The target is 50S ribosomal protein L29 from Hyphomicrobiales: MSTSRRQMDRILDKSEMELVDQTRHPALGEIAGKDLAKLIKLLRERRDRARDIAKSQRRNVRGKGTGTAKEGAERGNKEKMSVLSQALQRANKEAARRVNAEA

The starting nanobody, numbered sequentially along the chain: QVQLQESGGGLVQPGGSLRLSCAASGLTDRIDRMGWFRQAPGKEREFVAMISIISRKTDYADSVKGRFTISRDNGKNTVYLQMDSLKPEDTAVYYCAAIDYYTDDYRDPGAVASWGQGTQVTVSS

Computed backbone of the complex, before any changes:
């Protein structure tokens, strides 16, 4: 199930949204190979950052009672991870397609 | 080590044109935007233009909108600033800037990861 544009606007900052938009066609097919590799790297770094933040949020919550706001913040970062992972899958698929076409 | 080499500055009459180039090498994976700033004598360094490396979306300071155009060769680390309809108030040292993906406020000079050495643009009769 893909995240709606409206939901993505709430989850992603402007820079992240720009990167995710580049993983959809026709933009994706137009990216030069060197820039495609950079796009993949940037998306991976942003996903990994969201994962690290979510891990830190989980650690901070475990020592004390419950907080819906704390759970909501962790959920927001987990949703960001999911959106960025889906974008990475699209970009990696395009990179693989290009390698196969060159073979 | 990020290295930014500007060229194309010079002396031009009001209404004239110049094209600045910035050749970049050693850009880290964290750099996702390049841009131009300028600094007139006695003033703070100010934002001029920015281009996103991947999306190629652009942004301009209001004072240069419609007169300046930033561009980039696809797959290359060279950025250009075409400056048309130049005015005396455009006189400044122009700096190429590499901007980290962390930064939300790329118009702030403090957000710039690496600077070039600068190239002088002088608009005078």

All structures here are computed, and every verdict on binding is a prediction drawn from a modeled interface, not a measurement.

## Mutant 1: positions 54 and 101

Changing isoleucine 54 to arginine in CDR2 and tyrosine 101 to arginine in CDR3 gives a mutant that scores below the starting nanobody, which remains the reference. Ile54 ordinarily rests against the target's Gln22, Asp35, Lys38 and Leu39, and Tyr101 against its Leu42, Glu45 and Arg46. The mutant cannot be placed reliably, perhaps because both sites combine a leucine with a positive charge, an awkward setting for arginine.

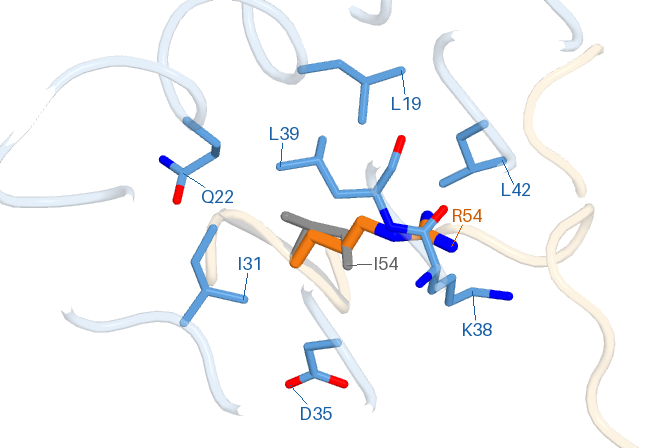
Isoleucine 54 to arginine, overlaid on the earlier pose near target Gln22, Lys38 and Leu39, with the old side chain gray, the new one orange and target residues blue. Each close-up shows one of several predicted models, with close polar atoms joined by dashes; some don't hold up in repeat predictions, and the text doesn't count them.

## Mutant 2: position 32

Aspartate 32 to asparagine, in CDR1, outperforms the reference in silico and replaces it. Asp32 only grazes the target's Ser15, Lys38 and Leu42, whereas Asn32 settles against Leu42, plausibly because a neutral amide is easier to bury. The binder's Arg33 also gains bonds to target Ser15 and Glu18, though its Tyr102 loses a hydrogen bond to target Arg49.

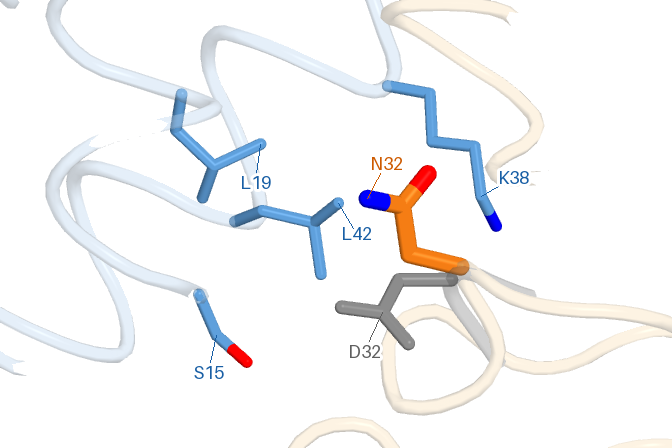
Aspartate 32 to asparagine, with target Ser15, Lys38 and Leu42.

## Mutant 3: positions 53 and 103

With isoleucine 53 to phenylalanine in CDR2 and threonine 103 to alanine in CDR3, the mutant scores above the reference, and both mutations carry forward. Their own contacts do not explain this: Phe53 only brushes target Lys38, where isoleucine packed, and Ala103 has no lasting partner. The gain may be indirect. The binder's Arg30 now pairs with target Glu45 and its Tyr101 hydrogen-bonds to target Ser15, although the new contacts of Asn32 and Arg33 lapse.

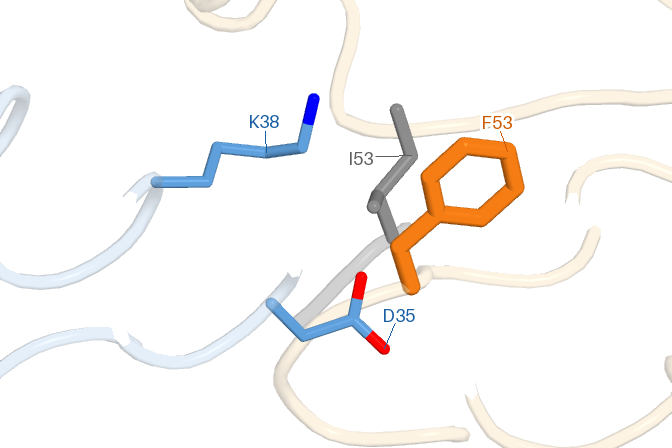
Isoleucine 53 to phenylalanine, with target Asp35 and Lys38.

## Mutant 4: positions 53 and 54

Phenylalanine 53 to tyrosine plus isoleucine 54 to tyrosine scores far below the reference. No dependable pose emerges. Phe53 hardly engages the target, so the likelier problem is at 54, where a large ring may not fit among target Gln22, Lys38 and Leu39.

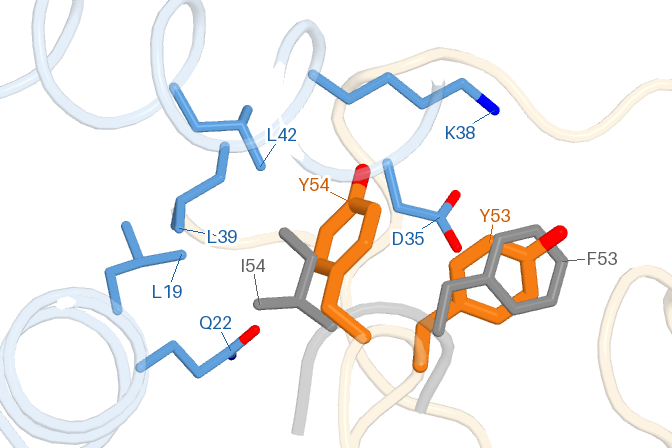
Phenylalanine 53 and isoleucine 54 to tyrosine, with target Gln22, Asp35, Lys38 and Leu39.

## Mutant 5: positions 52 and 54

Serine 52 to aspartate and isoleucine 54 to leucine, both in CDR2, underperform badly in silico. Ser52 hydrogen-bonds to the target's Glu18, whereas Asp52 puts a negative charge beside it, probably causing repulsion. Leu54 keeps target Leu39 and reaches Asp35, but lets go of Gln22 and Lys38. A new salt bridge from binder Lys57 to Glu18 does not compensate.

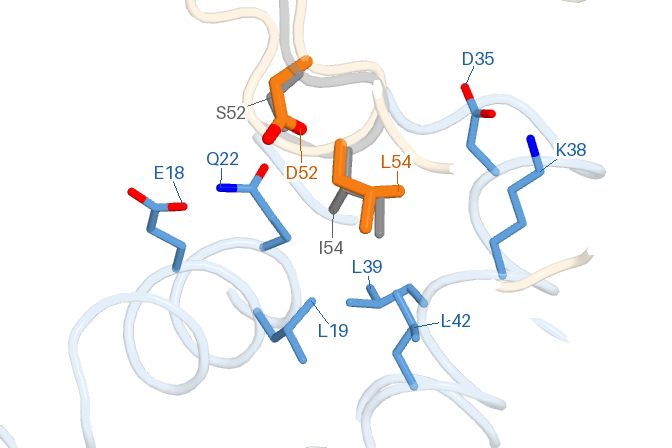
Serine 52 to aspartate and isoleucine 54 to leucine, with target Glu18, Asp35 and Leu39.

## Mutant 6: positions 56 and 101

Arginine 56 to lysine in CDR2, together with tyrosine 101 to arginine, scores far below the reference. Arg56 forms a salt bridge with target Glu30, while Tyr101 lies against target Ser15, Leu19, Leu42 and Arg46. The mutant's placement is uncertain. Because lysine preserves the charge at 56, suspicion falls mainly on the loss of the ring.

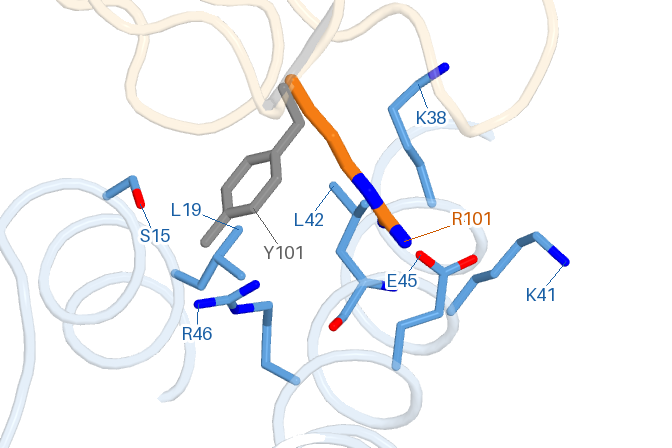
Tyrosine 101 to arginine, overlaid on the earlier pose near target Leu19, Leu42 and Arg46.

## Mutant 7: position 101

On its own, tyrosine 101 to leucine underperforms the reference in silico. Leucine still packs against the target's Ser15, Leu19 and Leu42, but gives up Arg46 and the hydrogen bonds to the Ser15 side chain and Glu16 backbone. Hydrophobicity alone seems insufficient here: tyrosine also supplies reach and a hydroxyl.

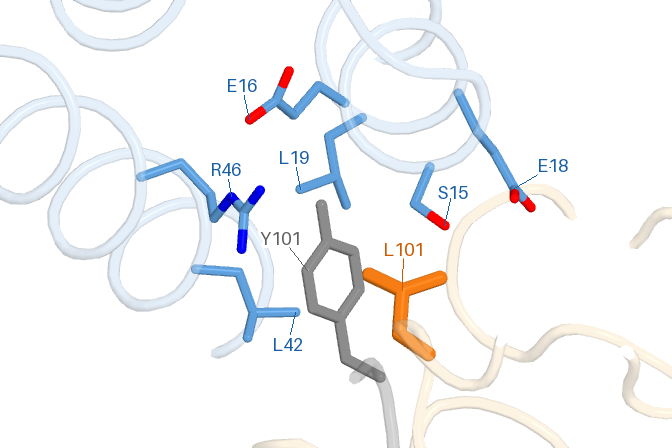
Tyrosine 101 to leucine, with target Ser15, Leu19, Leu42 and Arg46.

## Mutant 8: positions 28 and 29

In CDR1, threonine 28 to glutamate with aspartate 29 to tyrosine scores below the reference. Glu28 finds no stable partner. Tyr29 extends aspartate's contact with target Lys41 to Leu42 and Glu45, but the binder's Tyr101 loses its hydrogen bonds to target Ser15. Removing the negative charge near Lys41 may also cost something.

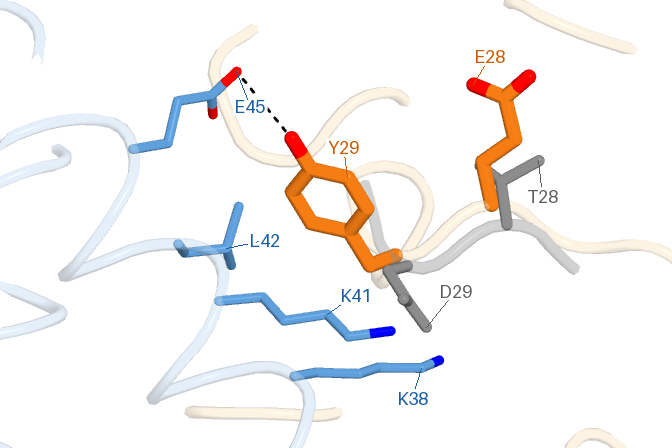
Threonine 28 to glutamate and aspartate 29 to tyrosine, with target Lys41, Leu42 and Glu45.

## Mutant 9: positions 30 and 53

The reference outperforms, in silico, a mutant combining arginine 30 to phenylalanine in CDR1 with phenylalanine 53 to leucine. Phe30 leans on target Leu42 and Glu45 but cannot reproduce arginine's salt bridge to Glu45, which may be the main loss. Leu53 stays peripheral, and binder Tyr101 loses its hydrogen bonds to the target backbone.

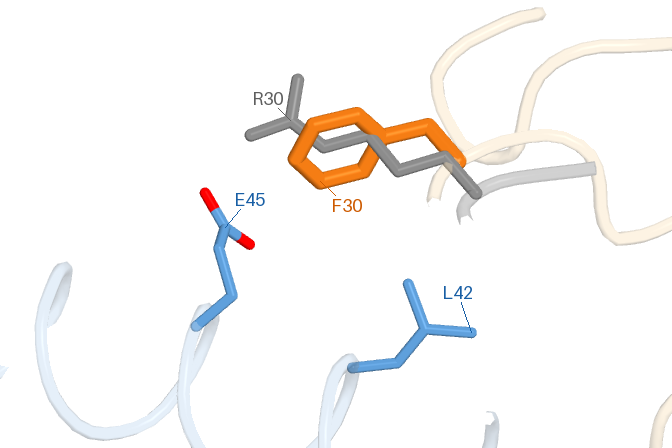
Arginine 30 to phenylalanine, with target Leu42 and Glu45.

## Mutant 10: positions 55 and 102

Serine 55 to aspartate in CDR2 and tyrosine 102 to phenylalanine in CDR3 together score far below the reference. Ser55 hydrogen-bonds to target Glu18 and Tyr102 to target Glu45, and both mutations remove the hydroxyl. With no trustworthy pose the cause is uncertain, but aspartate beside Glu18 would be expected to repel it.

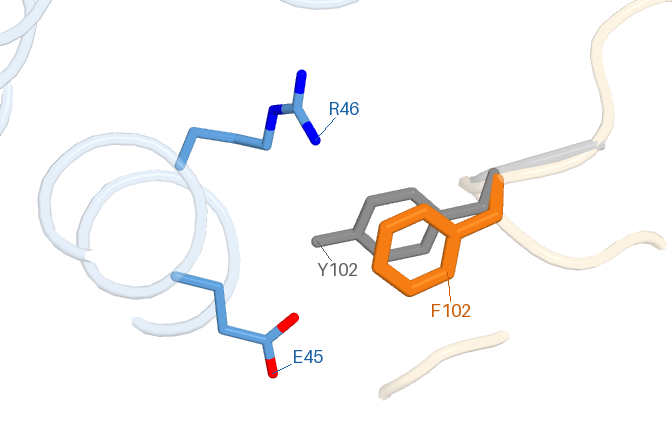
Tyrosine 102 to phenylalanine, overlaid on the earlier pose near target Glu45 and Arg46.

## Mutant 11: positions 29 and 52

A mutant with aspartate 29 to threonine and serine 52 to glutamate underperforms by a wide margin in silico. Its binding mode is unresolved. It removes an acid next to target Lys41 and adds one where Ser52 meets target Glu18, so the charges may be less well matched at both sites.

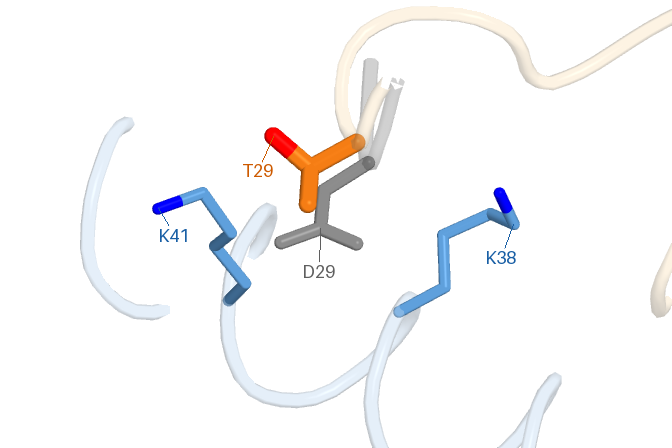
Aspartate 29 to threonine, overlaid on the earlier pose near target Lys38 and Lys41.

## Mutant 12: position 30

Arginine 30 to glutamine scores below the reference. The shorter, neutral side chain only skims target Leu42 and Glu45, and the salt bridge to Glu45 is gone. As a lone mutation, it supports the inference that this position benefits from a long, positive side chain.

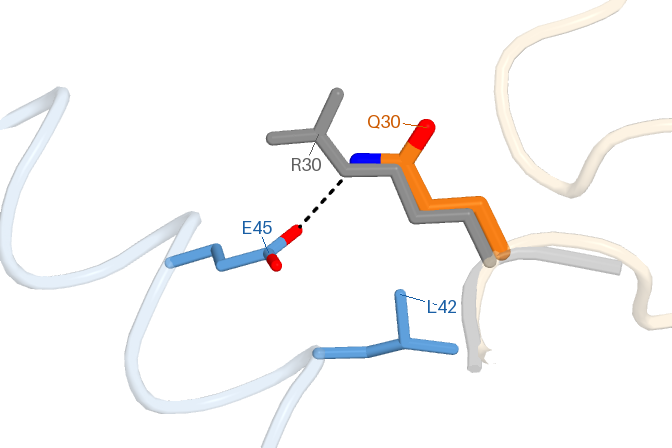
Arginine 30 to glutamine, with target Leu42 and Glu45.

## Mutant 13: position 28

Threonine 28 to proline also underperforms in silico. Either residue makes only glancing contact with target Lys38, yet the binder's Arg30 loses its salt bridge to target Glu45. Proline restricts the backbone and may reshape CDR1 enough to misdirect that arginine.

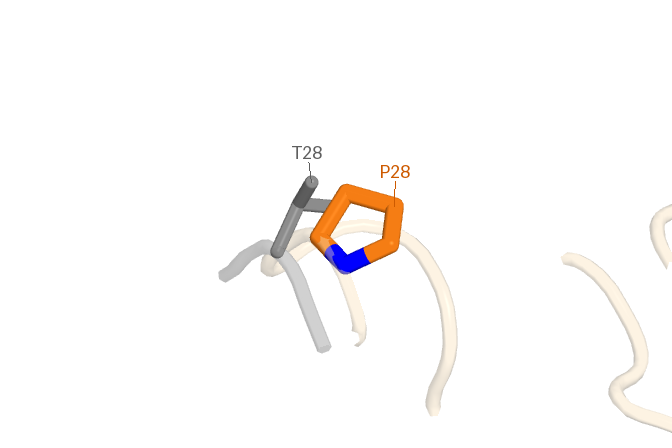
Threonine 28 to proline, with no target residue near enough to draw.

## Mutant 14: position 32

With asparagine 32 to lysine, the mutant scores far below the reference. Asn32 sits lightly against target Lys38 and Leu42, and the lysine version yields no credible pose. A long, positive side chain could crowd Leu42 and repel Lys38, so even a lightly touching position can be restrictive.

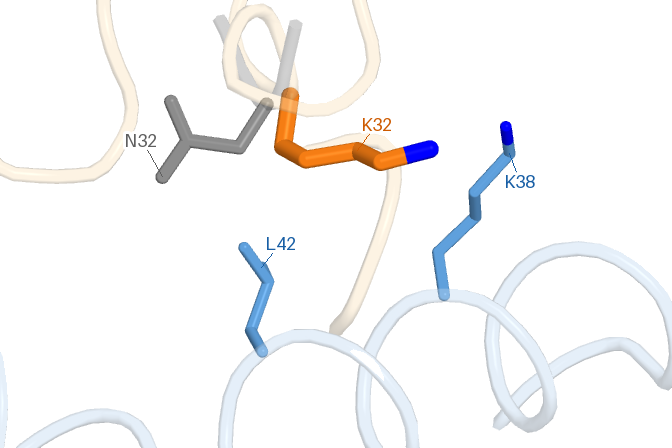
Asparagine 32 to lysine, with target Lys38 and Leu42.

## Mutant 15: positions 29 and 31

Aspartate 29 to leucine and isoleucine 31 to valine, both in CDR1, score below the reference. Val31 preserves the backbone hydrogen bond to target Lys38, and Leu29 spreads over target Lys38, Lys41 and Leu42. However, leucine offers those lysines no countercharge, and binder Tyr101 loses a hydrogen bond to target Ser15. As with tyrosine at 29, broader packing comes without a predicted benefit.

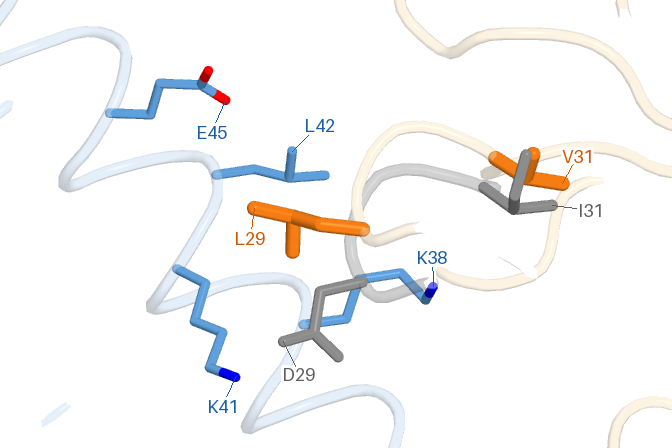
Aspartate 29 to leucine and isoleucine 31 to valine, with target Lys38, Lys41 and Leu42.

## Mutant 16: position 55

Serine 55 to isoleucine underperforms severely in silico. Isoleucine still touches target Glu18 and Gln22 but cannot hydrogen-bond to Glu18. Its bulk may also shift the binder, whose Ile54 leaves target Gln22 while its Arg30 parts from target Glu45.

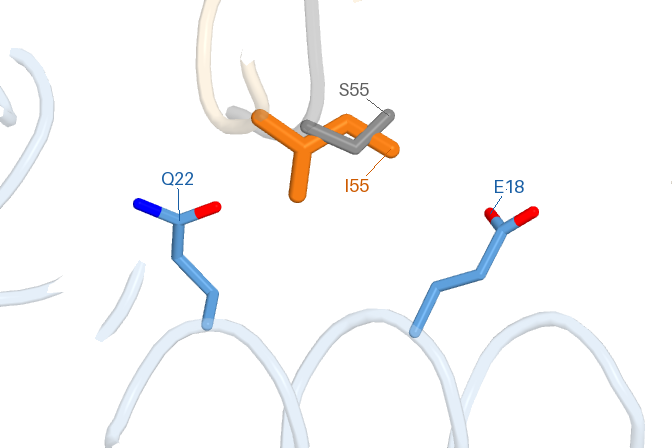
Serine 55 to isoleucine, with target Glu18 and Gln22.

## Mutant 17: positions 102 and 104

Tyrosine 102 to arginine with aspartate 104 to methionine, both in CDR3, scores far above the reference and takes its place. Asp104 has no consistent partner, whereas the flexible, nonpolar Met104 packs against target Lys14 and Ser15. Arg102 makes only faint contact, giving up tyrosine's hydrogen bond to target Glu45, but binder Tyr101 takes over that partner as it leaves Ser15. Binder Arg33 also regains its salt bridge to target Glu18. The methionine contact is an appealing explanation, though neither mutation is tested alone.

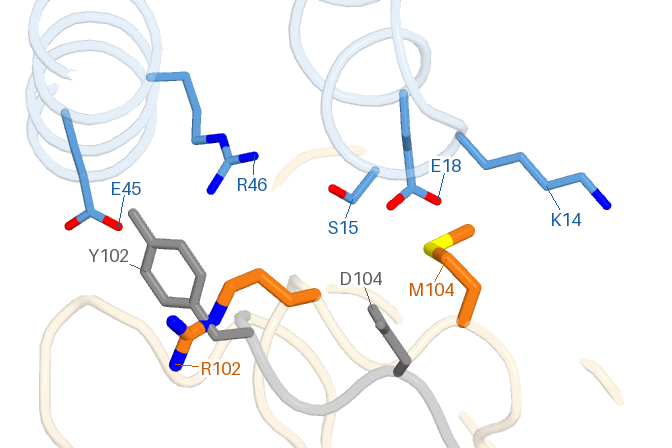
Tyrosine 102 to arginine and aspartate 104 to methionine, with target Lys14, Ser15, Glu45 and Arg46.

## Mutant 18: positions 33 and 54

Arginine 33 to serine in CDR1, paired with isoleucine 54 to serine, scores far below the new reference. The complex cannot be modeled with confidence. Serine is probably too small to replace either Arg33's salt bridge to target Glu18 or Ile54's packing against target Gln22, Lys38 and Leu39.

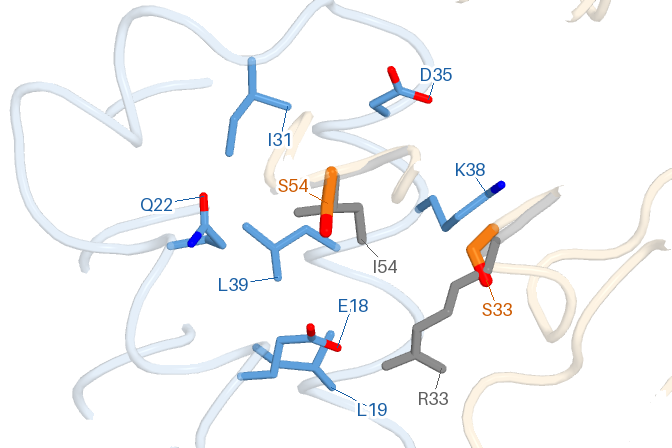
Arginine 33 and isoleucine 54 to serine, overlaid on the earlier pose near target Glu18, Gln22, Lys38 and Leu39.

## Mutant 19: positions 30 and 56

Arginine 30 to serine and arginine 56 to glycine greatly underperform the reference in silico. The arginines form salt bridges with target Glu45 and Glu30, respectively. Removing both leaves no convincing pose, suggesting that together they help hold the binder in position.

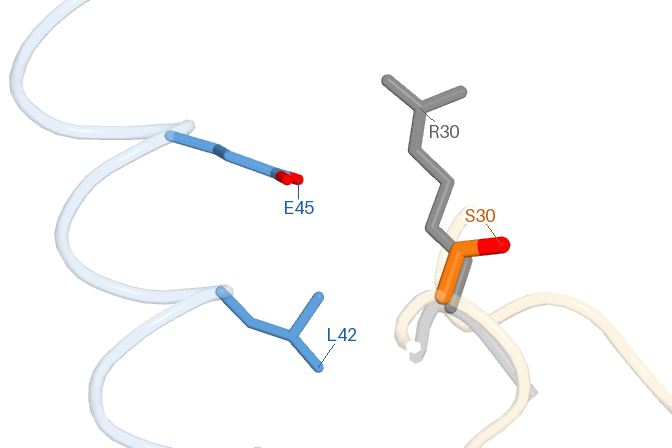
Arginine 30 to serine, with target Leu42 and Glu45.

## What the predictions favor

The best design is mutant 17, which scores far above the starting nanobody and has a confidently modeled interface. It carries Asn32, Phe53, Arg102, Ala103 and Met104.

Its sequence is: QVQLQESGGGLVQPGGSLRLSCAASGLTDRINRMGWFRQAPGKEREFVAMISFISRKTDYADSVKGRFTISRDNGKNTVYLQMDSLKPEDTAVYYCAAIDYRAMDYRDPGAVASWGQGTQVTVSS

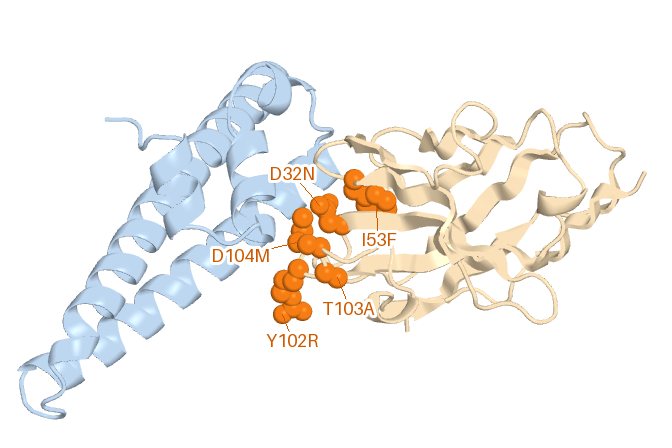
The whole final complex, with the target pale blue, the binder pale orange and side chains that differ from the start as orange spheres.

The predictions favor a binder that packs against this largely helical surface and matches its charges. Binder Ile54 covers target Gln22, Lys38 and Leu39; every replacement fares worse, though none is tested alone. Binder Tyr101 spans target Leu19, Leu42 and Arg46 while hydrogen-bonding to Glu45, and nonpolar Met104 adds contact with target Lys14 and Ser15.

Around these, the binder's Arg30, Arg33, Arg56 and framework Arg72 pair with target Glu45, Glu18, Glu30 and Asp35, respectively. Binder Asp29 pairs with target Lys41, and the backbone of binder Ile31 hydrogen-bonds to target Lys38.

The models prefer small, neutral, polar side chains at binder positions 32, 52 and 55. They disfavor acids near target Glu18 and, in the binder, lysine at 32, bulk at 55, proline at 28, loss of the ring at 101, and trading the charges at 29 or 30 for extra hydrophobic contact.